# Editing a minibinder against an archaeal GHMP kinase domain protein

The target was a GHMP kinase C-terminal domain-containing protein from unclassified Aenigmarchaeota.

Target sequence: MGGYLTPGKVSGGYCYVEVRSSGVLGVATAYLRESGFEFQMNGGGDSFFLTASNQAEVDRICGAIGERCARLGYRSMKNRKRKYH

Starting binder sequence: HEEEKELEERAKLKSALFDAILKIVKKRRAASTASKAKLRKALEGSKEIRRSVRRVVKRKAKNGNKAAKRMLKSGSSKIRSFIRSAVRFLLQ

Computed backbone of the complex, before any changes:
Amino acid sequence: MGGYLTPGKVSGGYCYVEVRSSGVLGVATAYLRESGFEFQMNGGGDSFFLTASNQAEVDRICGAIGERCARLGYRSMKNRKRKYH
Amino acid sequence: HEEEKELEERAKLKSALFDAILKIVKKRRAASTASKAKLRKALEGSKEIRRSVRRVVKRKAKNGNKAAKRMLKSGSSKIRSFIRSAVRFLLQ
């Protein structure tokens, strides 16, 4: 799901992921913990490190987090100018 | 548009910094018999890591990355914080 997270390229079995907001980070934490992934949230509420074997895995994880964010009503970057007015 | 591109630039910058840190951590881990905890503590303050990270930040800023330009203006504390977080993750 686009607009909630921006992963970097996988390097050496790891990836850095930017998130839009602390709310998205909270959803990510819950999902990653529930699913058993190895990760670390960074200070500042805007990113996390993730253990992942390849880019497809990272994209799948970020997609699942984004789907949860969308279901919970979090605003994405792509939906900013729109509908809550 | 702008916000999405800004996040992409930050992600590209931070991924490059993380890769630079990872390379040094792997090298030092392969060369050292010290415990993970001792190595983590030593690498959190590493001059070698700081120099490598600064080199990447300067290169990205020269190439137009706005997040890198901002990082140079902010001083070393954000760089040190990122290094500490990355080293702690890589040597957990």

Every structure and binding outcome here was a computed prediction rather than a measurement.

## Step 1. p.Lys14Ile

Lys14, in the binder's first helix, lay against target Tyr16. From the prediction, it would seem that p.Lys14Ile left affinity far lower, and the edit was dropped. The binder no longer had a reliable placement. Isoleucine branches close to the backbone and may have fitted against the ring less readily than flexible lysine.

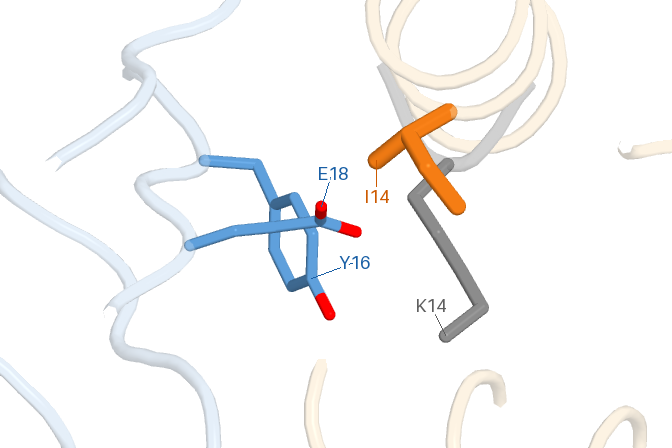
The p.Lys14Ile edit near target Tyr16 and Glu18, with the old side chain gray, the new one orange and target residues blue. Each close-up shows one of several predicted models, with close polar atoms joined by dashes; the text follows the consensus of the predictions, so the two can differ.

## Step 2. p.Asn63Lys

Binder Asn63, in helix 3, had no lasting contact with the target. The p.Asn63Lys variant's predicted affinity was roughly maintained, and the starting design stayed. Lysine found no partner either, which probably explained why the added charge mattered so little.

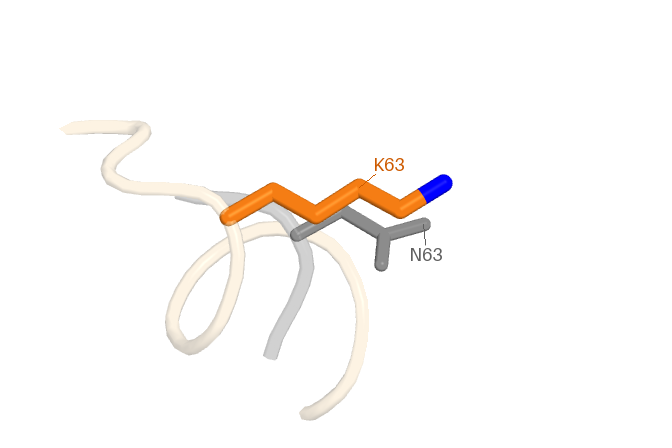
The p.Asn63Lys edit, with no target residue close enough to draw.

## Step 3. p.Leu7Val + p.Phe89Ser

Binder Leu7, in helix 1, touched target Met77, while Phe89, in helix 5, nestled among target Tyr14, Phe39, Gln40, Phe49 and Leu50. Assuming the binder acquired p.Leu7Val + p.Phe89Ser, the complex was expected to be far less stable, so neither was kept. No dependable bound structure emerged. Trading a well-surrounded ring for small, polar serine was the likelier cause, although the edits were not separated.

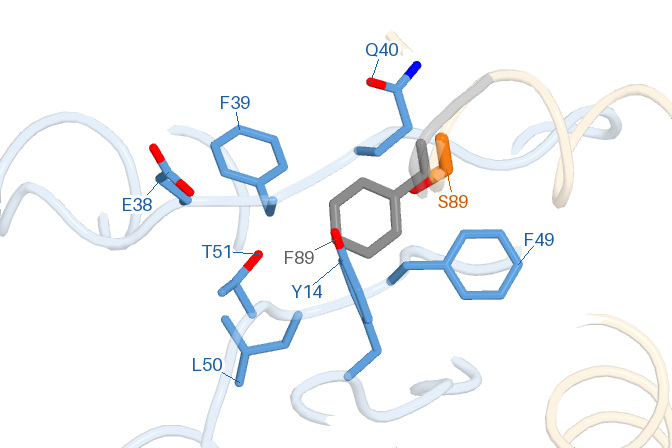
The p.Phe89Ser edit among target Tyr14, Phe39, Gln40, Phe49 and Leu50.

## Step 4. p.Glu8Lys + p.Phe89Trp

Binder Glu8, in helix 1, had no regular target partner, whereas Phe89 occupied the patch around target Tyr14 and Phe49. In this model, p.Glu8Lys + p.Phe89Trp appeared to leave the binder much worse at binding, and the pair was discarded. The docking became uncertain, and this step alone could not divide the blame between the reversed charge and the larger ring.

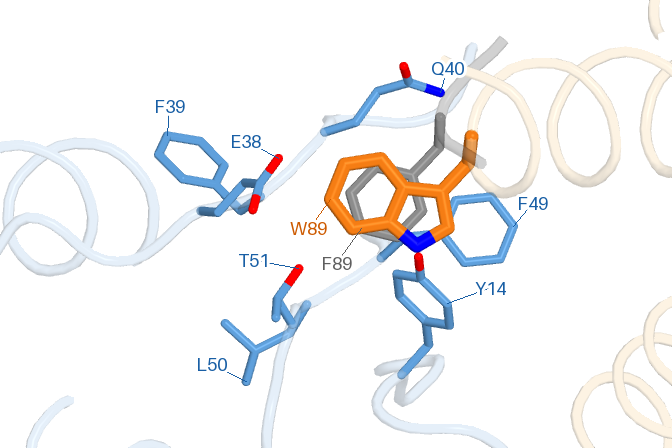
The p.Phe89Trp edit near target Tyr14, Phe39 and Phe49.

## Step 5. p.Phe89Trp

Binder Phe89, with its contacts across the target's strands, was now replaced alone. What p.Phe89Trp produced was weaker predicted binding, and it was not retained. Again the binder could not be placed with confidence. The site probably suited the size of phenylalanine, with tryptophan too bulky and serine too small. The milder loss than in step 4 suggested that p.Glu8Lys had added harm there.

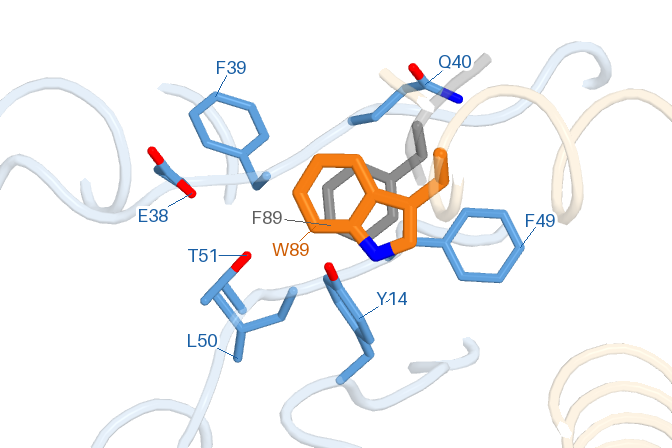
The lone p.Phe89Trp edit among target Tyr14, Phe39, Gln40 and Phe49.

## Step 6. p.Glu4Tyr

Binder Glu4, near the start of helix 1, rested on target Met77. It would seem that p.Glu4Tyr left predicted affinity about where it was, so the starting design remained. Tyrosine touched the same methionine, and its ring apparently offered no advantage.

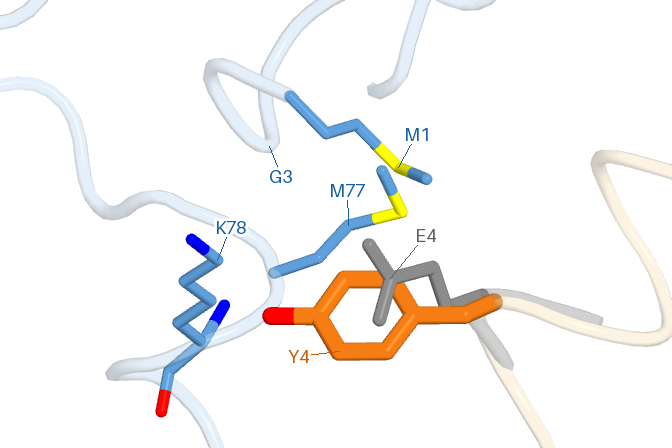
The p.Glu4Tyr edit near target Met1, Gly3, Met77 and Lys78.

## Step 7. p.Lys14Phe

This edit returned to binder Lys14, the neighbor of target Tyr16. The p.Lys14Phe variant's predicted affinity increased, making it the best design so far. Phe14 kept the Tyr16 contact. Elsewhere, binder Glu3 and Arg10 gained salt bridges to target Arg20 and Asp46, respectively, and binder Leu7 reached target Glu18. A flat ring plausibly covered the tyrosine better than either charged lysine or branched isoleucine.

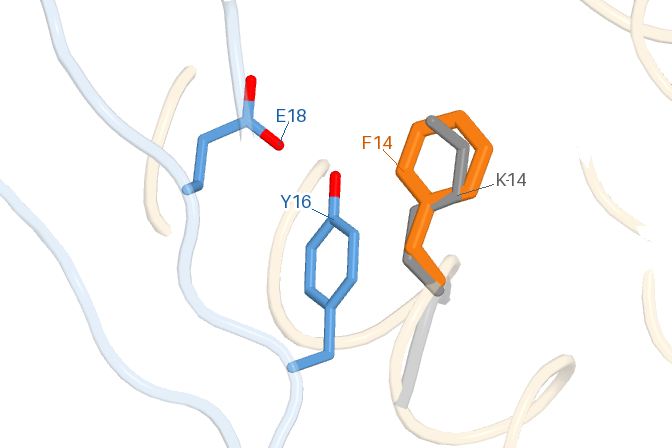
The p.Lys14Phe edit beside target Tyr16 and Glu18.

## Step 8. p.Leu90Ala

Binder Leu90, in helix 5, leaned on target Tyr14. With p.Leu90Ala in the binder, the complex was predicted to be far less stable than with the best design so far, and leucine stayed. Alanine only grazed Tyr14. Binder Phe18 gained contact with target Cys15, while binder Glu3 lost its bridge to Arg20. A methyl group was probably too short to cover the tyrosine.

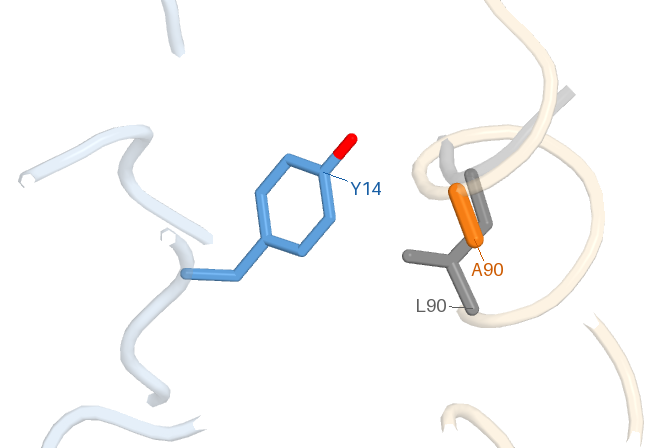
The p.Leu90Ala edit beside target Tyr14.

## Step 9. p.Phe82Val

Binder Phe82, also in helix 5, spanned target Tyr16 and Phe49. In this model, p.Phe82Val appeared to make the binder far worse at binding, and it was rejected. No trustworthy arrangement of the complex remained. Valine, although hydrophobic, presumably lacked the reach and flat face needed to join those rings.

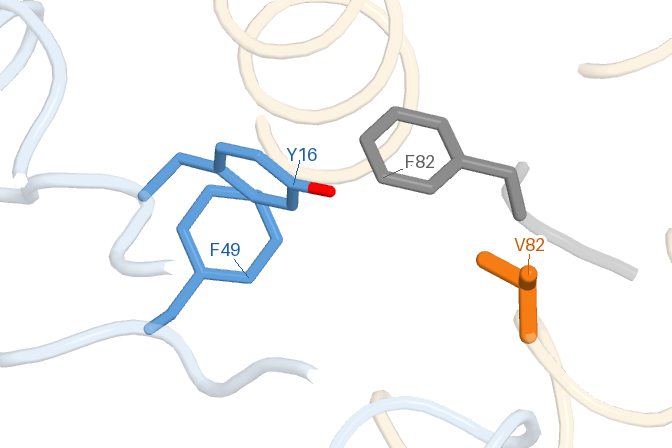
The p.Phe82Val edit near target Tyr16 and Phe49.

## Step 10. p.Glu3Asp

Binder Glu3, in helix 1, formed salt bridges with target Arg20 and Arg80 and lay against Met77 and Arg80. What p.Glu3Asp produced was essentially unaltered predicted binding, and it was not adopted. The shorter aspartate kept only the Arg80 bridge, and binder Glu4 lost contact with target Met77. The lost interactions therefore seemed to contribute little.

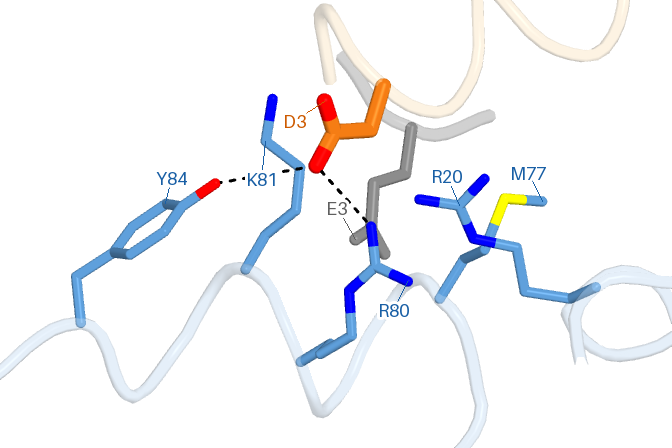
The p.Glu3Asp edit near target Arg20, Met77 and Arg80.

## Step 11. p.Glu4Asp

In the best design so far, binder Glu4 touched target Met77 and Lys78. It would seem that p.Glu4Asp left computed affinity much the same, and glutamate stayed. Aspartate merely brushed target Arg20. Together with the tyrosine in step 6, this suggested that little depended on position 4.

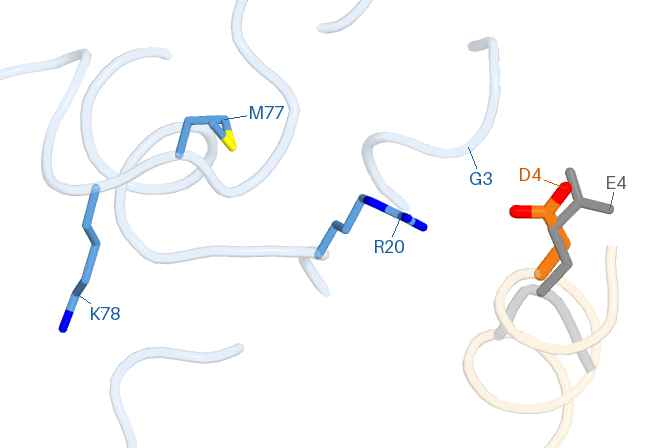
The p.Glu4Asp edit near target Arg20, Met77 and Lys78.

## Step 12. p.Gln92Lys

Gln92, in the loop ending the binder, hydrogen-bonded to target Glu38. The p.Gln92Lys variant's modelled affinity was about maintained, and the edit was set aside. Lysine lay along Glu38 and formed a salt bridge with it. At a chain end, the cost of shedding water and restraining a mobile side chain may have offset the attraction.

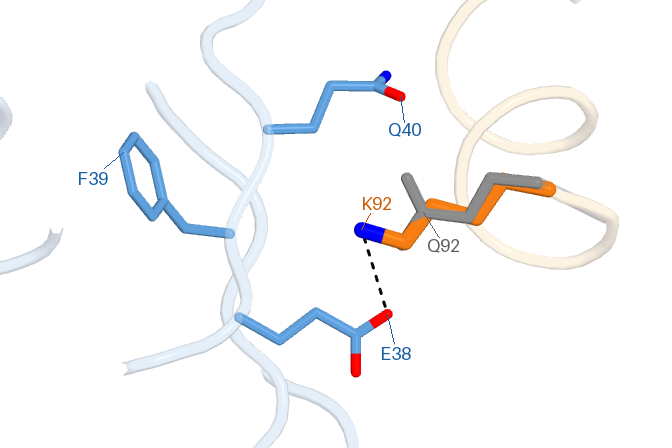
The p.Gln92Lys edit near target Glu38, Phe39 and Gln40.

## Step 13. p.Phe18Leu

Binder Phe18, in helix 1, pressed against target Tyr14 and Phe49. Once the binder acquired p.Phe18Leu, the complex was predicted to be more stable, and the edit joined p.Lys14Phe in the best design so far. Leucine kept both partners and added target Cys15. Binder Leu22 shifted from target Ser11 to Gly12, binder Phe89 reached Thr51, and binder Ala11 lost Thr6. The smaller side chain may have let both helices settle more comfortably onto the strands.

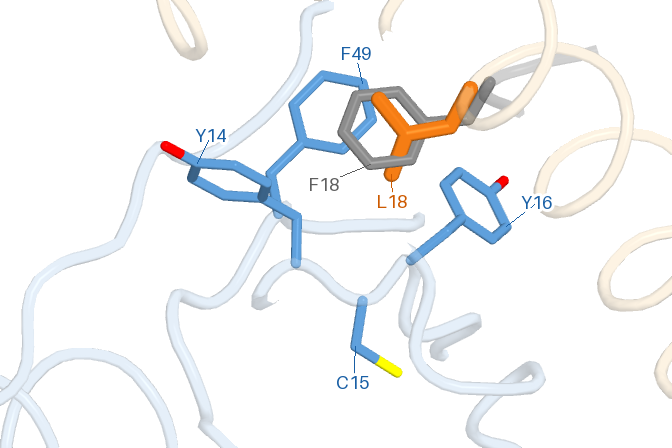
The p.Phe18Leu edit among target Tyr14, Cys15, Tyr16 and Phe49.

## Step 14. p.Leu90Phe

This edit enlarged binder Leu90 where it met target Tyr14. What p.Leu90Phe produced was much weaker predicted binding, so leucine was retained. Phenylalanine still touched Tyr14, and the contacts did not explain the loss. Since alanine had also fared badly, the position seemed to need something of leucine's size and shape.

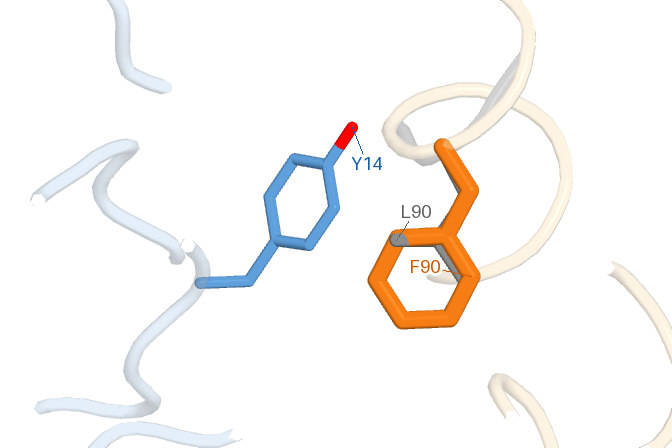
The p.Leu90Phe edit beside target Tyr14.

## Step 15. p.Ser15Gln + p.Ser85Asp

Binder Ser15, in helix 1, only skimmed target Gly8, Lys9 and Tyr16, while Ser85, in helix 5, had a backbone hydrogen bond with target Gln40. In this model, p.Ser15Gln + p.Ser85Asp appeared to leave the binder better at binding, and both entered the best design so far.

Gln15 lay against target Gly8, Lys9 and Cys15 and hydrogen-bonded to the backbone of Lys9, Tyr14 and Tyr16. Asp85 kept the Gln40 bond, touched target Asn42 and hydrogen-bonded to the backbone of Gly43. Binder Leu7 and Ala11 gained target Thr6 and binder Phe89 gained Glu38, while binder Asp19 lost its hold on Ser11. The new polar side chains probably reached backbone groups that serine could not, but neither edit could be credited alone.

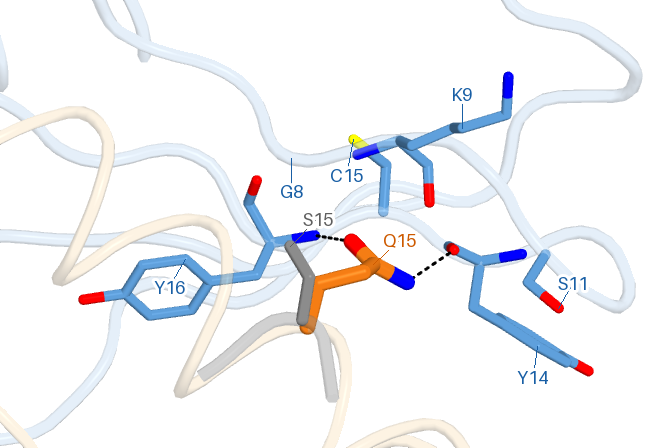
The p.Ser15Gln edit among target Gly8, Lys9, Tyr14, Cys15 and Tyr16.

## Step 16. p.Ala11Val

Binder Ala11, in helix 1, sat against target Thr6. It would seem that p.Ala11Val left predicted affinity roughly unchanged, and alanine stayed. Valine touched target Tyr16 and Glu18 as well as Thr6, but binder Arg10 lost its bridge to Asp46 and binder Phe89 lost Glu38. The gains and losses may have cancelled.

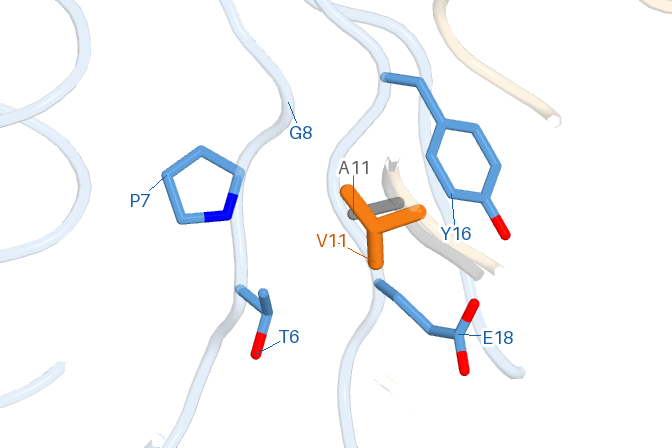
The p.Ala11Val edit near target Thr6, Tyr16 and Glu18.

## Step 17. p.Leu7Lys

Binder Leu7 now contacted target Thr6, Glu18 and Arg20. The p.Leu7Lys variant's predicted affinity held about level, and the edit was not carried forward. Lysine touched target Glu18 and Met77 and formed a salt bridge with Glu18, while binder Phe89 lost Glu38. The charge pair apparently did no more than replace the contacts given up.

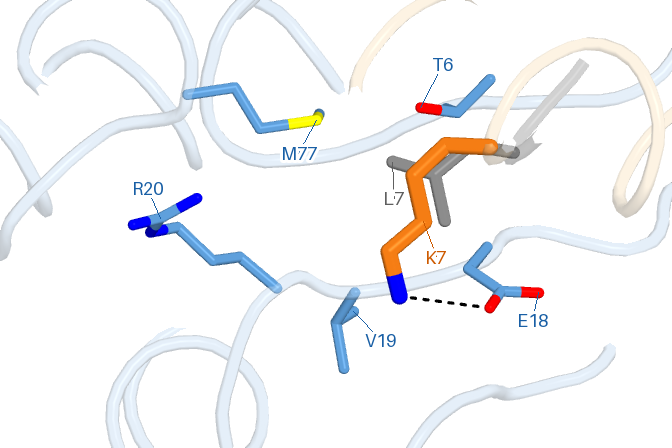
The p.Leu7Lys edit near target Thr6, Glu18, Arg20 and Met77.

## Step 18. p.Phe14Met + p.Asp19Tyr

In binder helix 1, Phe14 lay on target Tyr16, and Asp19 scarcely reached target Ser11. Assuming the binder acquired p.Phe14Met + p.Asp19Tyr, the complex was expected to be about as stable as before, and neither was kept. Met14 preserved the Tyr16 contact, Tyr19 met target Ser11 and Gly12, and binder Gln15 gained a hydrogen bond to Ser11. Binder Arg10, Leu18 and Phe89 lost target Asp46, Cys15 and Glu38, respectively. Unbranched, nonpolar methionine may have stood in for phenylalanine, although one edit could have masked the other.

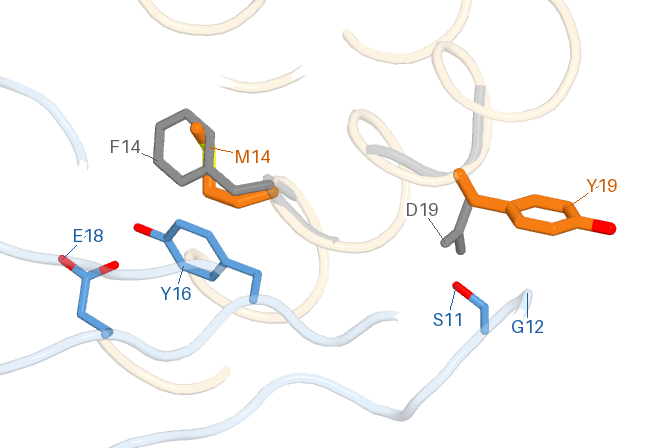
The p.Phe14Met + p.Asp19Tyr edits near target Ser11, Gly12, Tyr16 and Glu18.

## Step 19. p.Ala42Glu

Binder Ala42, in helix 2, made no persistent target contact. In this model, p.Ala42Glu appeared to leave the binder no better or worse at binding, and it was left out. Glutamate likewise found no partner, probably because it lay away from the interface. Binder Phe89 lost target Glu38 at no evident cost.

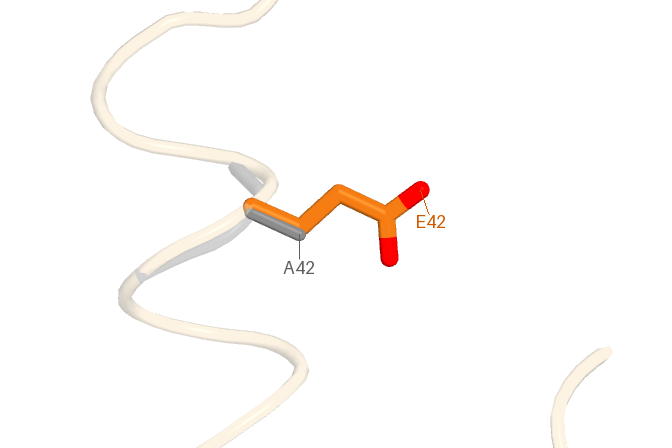
The p.Ala42Glu edit, with no target residue near enough to show.

## The final design and what the target favored

The best design overall came from step 15 and carried p.Lys14Phe + p.Ser15Gln + p.Phe18Leu + p.Ser85Asp. It was predicted to bind far better than the starting design, with a confidently modelled interface.

Final binder sequence: HEEEKELEERAKLFQALLDAILKIVKKRRAASTASKAKLRKALEGSKEIRRSVRRVVKRKAKNGNKAAKRMLKSGSSKIRSFIRDAVRFLLQ

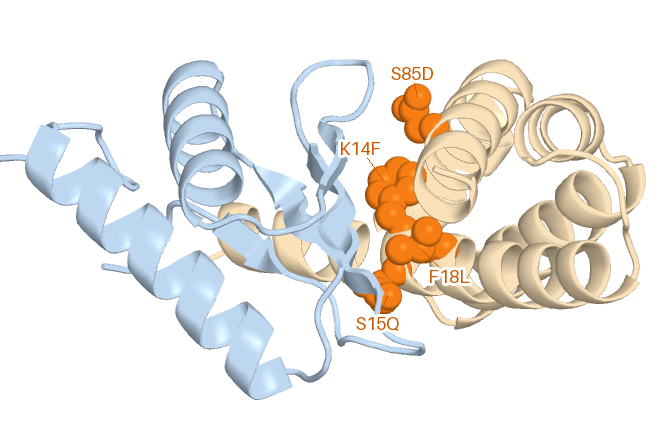
The whole final complex, with the target pale blue, the binder pale orange and the side chains that differ from the start as orange spheres.

The predictions favored a closely fitted hydrophobic surface on binder helices 1 and 5, covering target Tyr14, Tyr16 and Phe49. On helix 1, this meant phenylalanine at position 14, with methionine a possible substitute, and leucine at 18. On helix 5, it meant phenylalanine at 82 and 89 and leucine at 90. Beside this core, binder Gln15 and Asp85, tested only together, were favored as polar side chains able to hydrogen-bond to the target's backbone.

The predictions offered little reward for the single edits at binder positions 3, 4, 7, 11 and 92, even when a new salt bridge formed, or at 42 and 63, away from the interface. They argued against isoleucine at 14, valine at 82, tryptophan and probably serine at 89, alanine or phenylalanine at 90, and possibly lysine at 8. Above all, they favored matching each core side chain to its space, since both trimming and enlarging one could weaken predicted binding.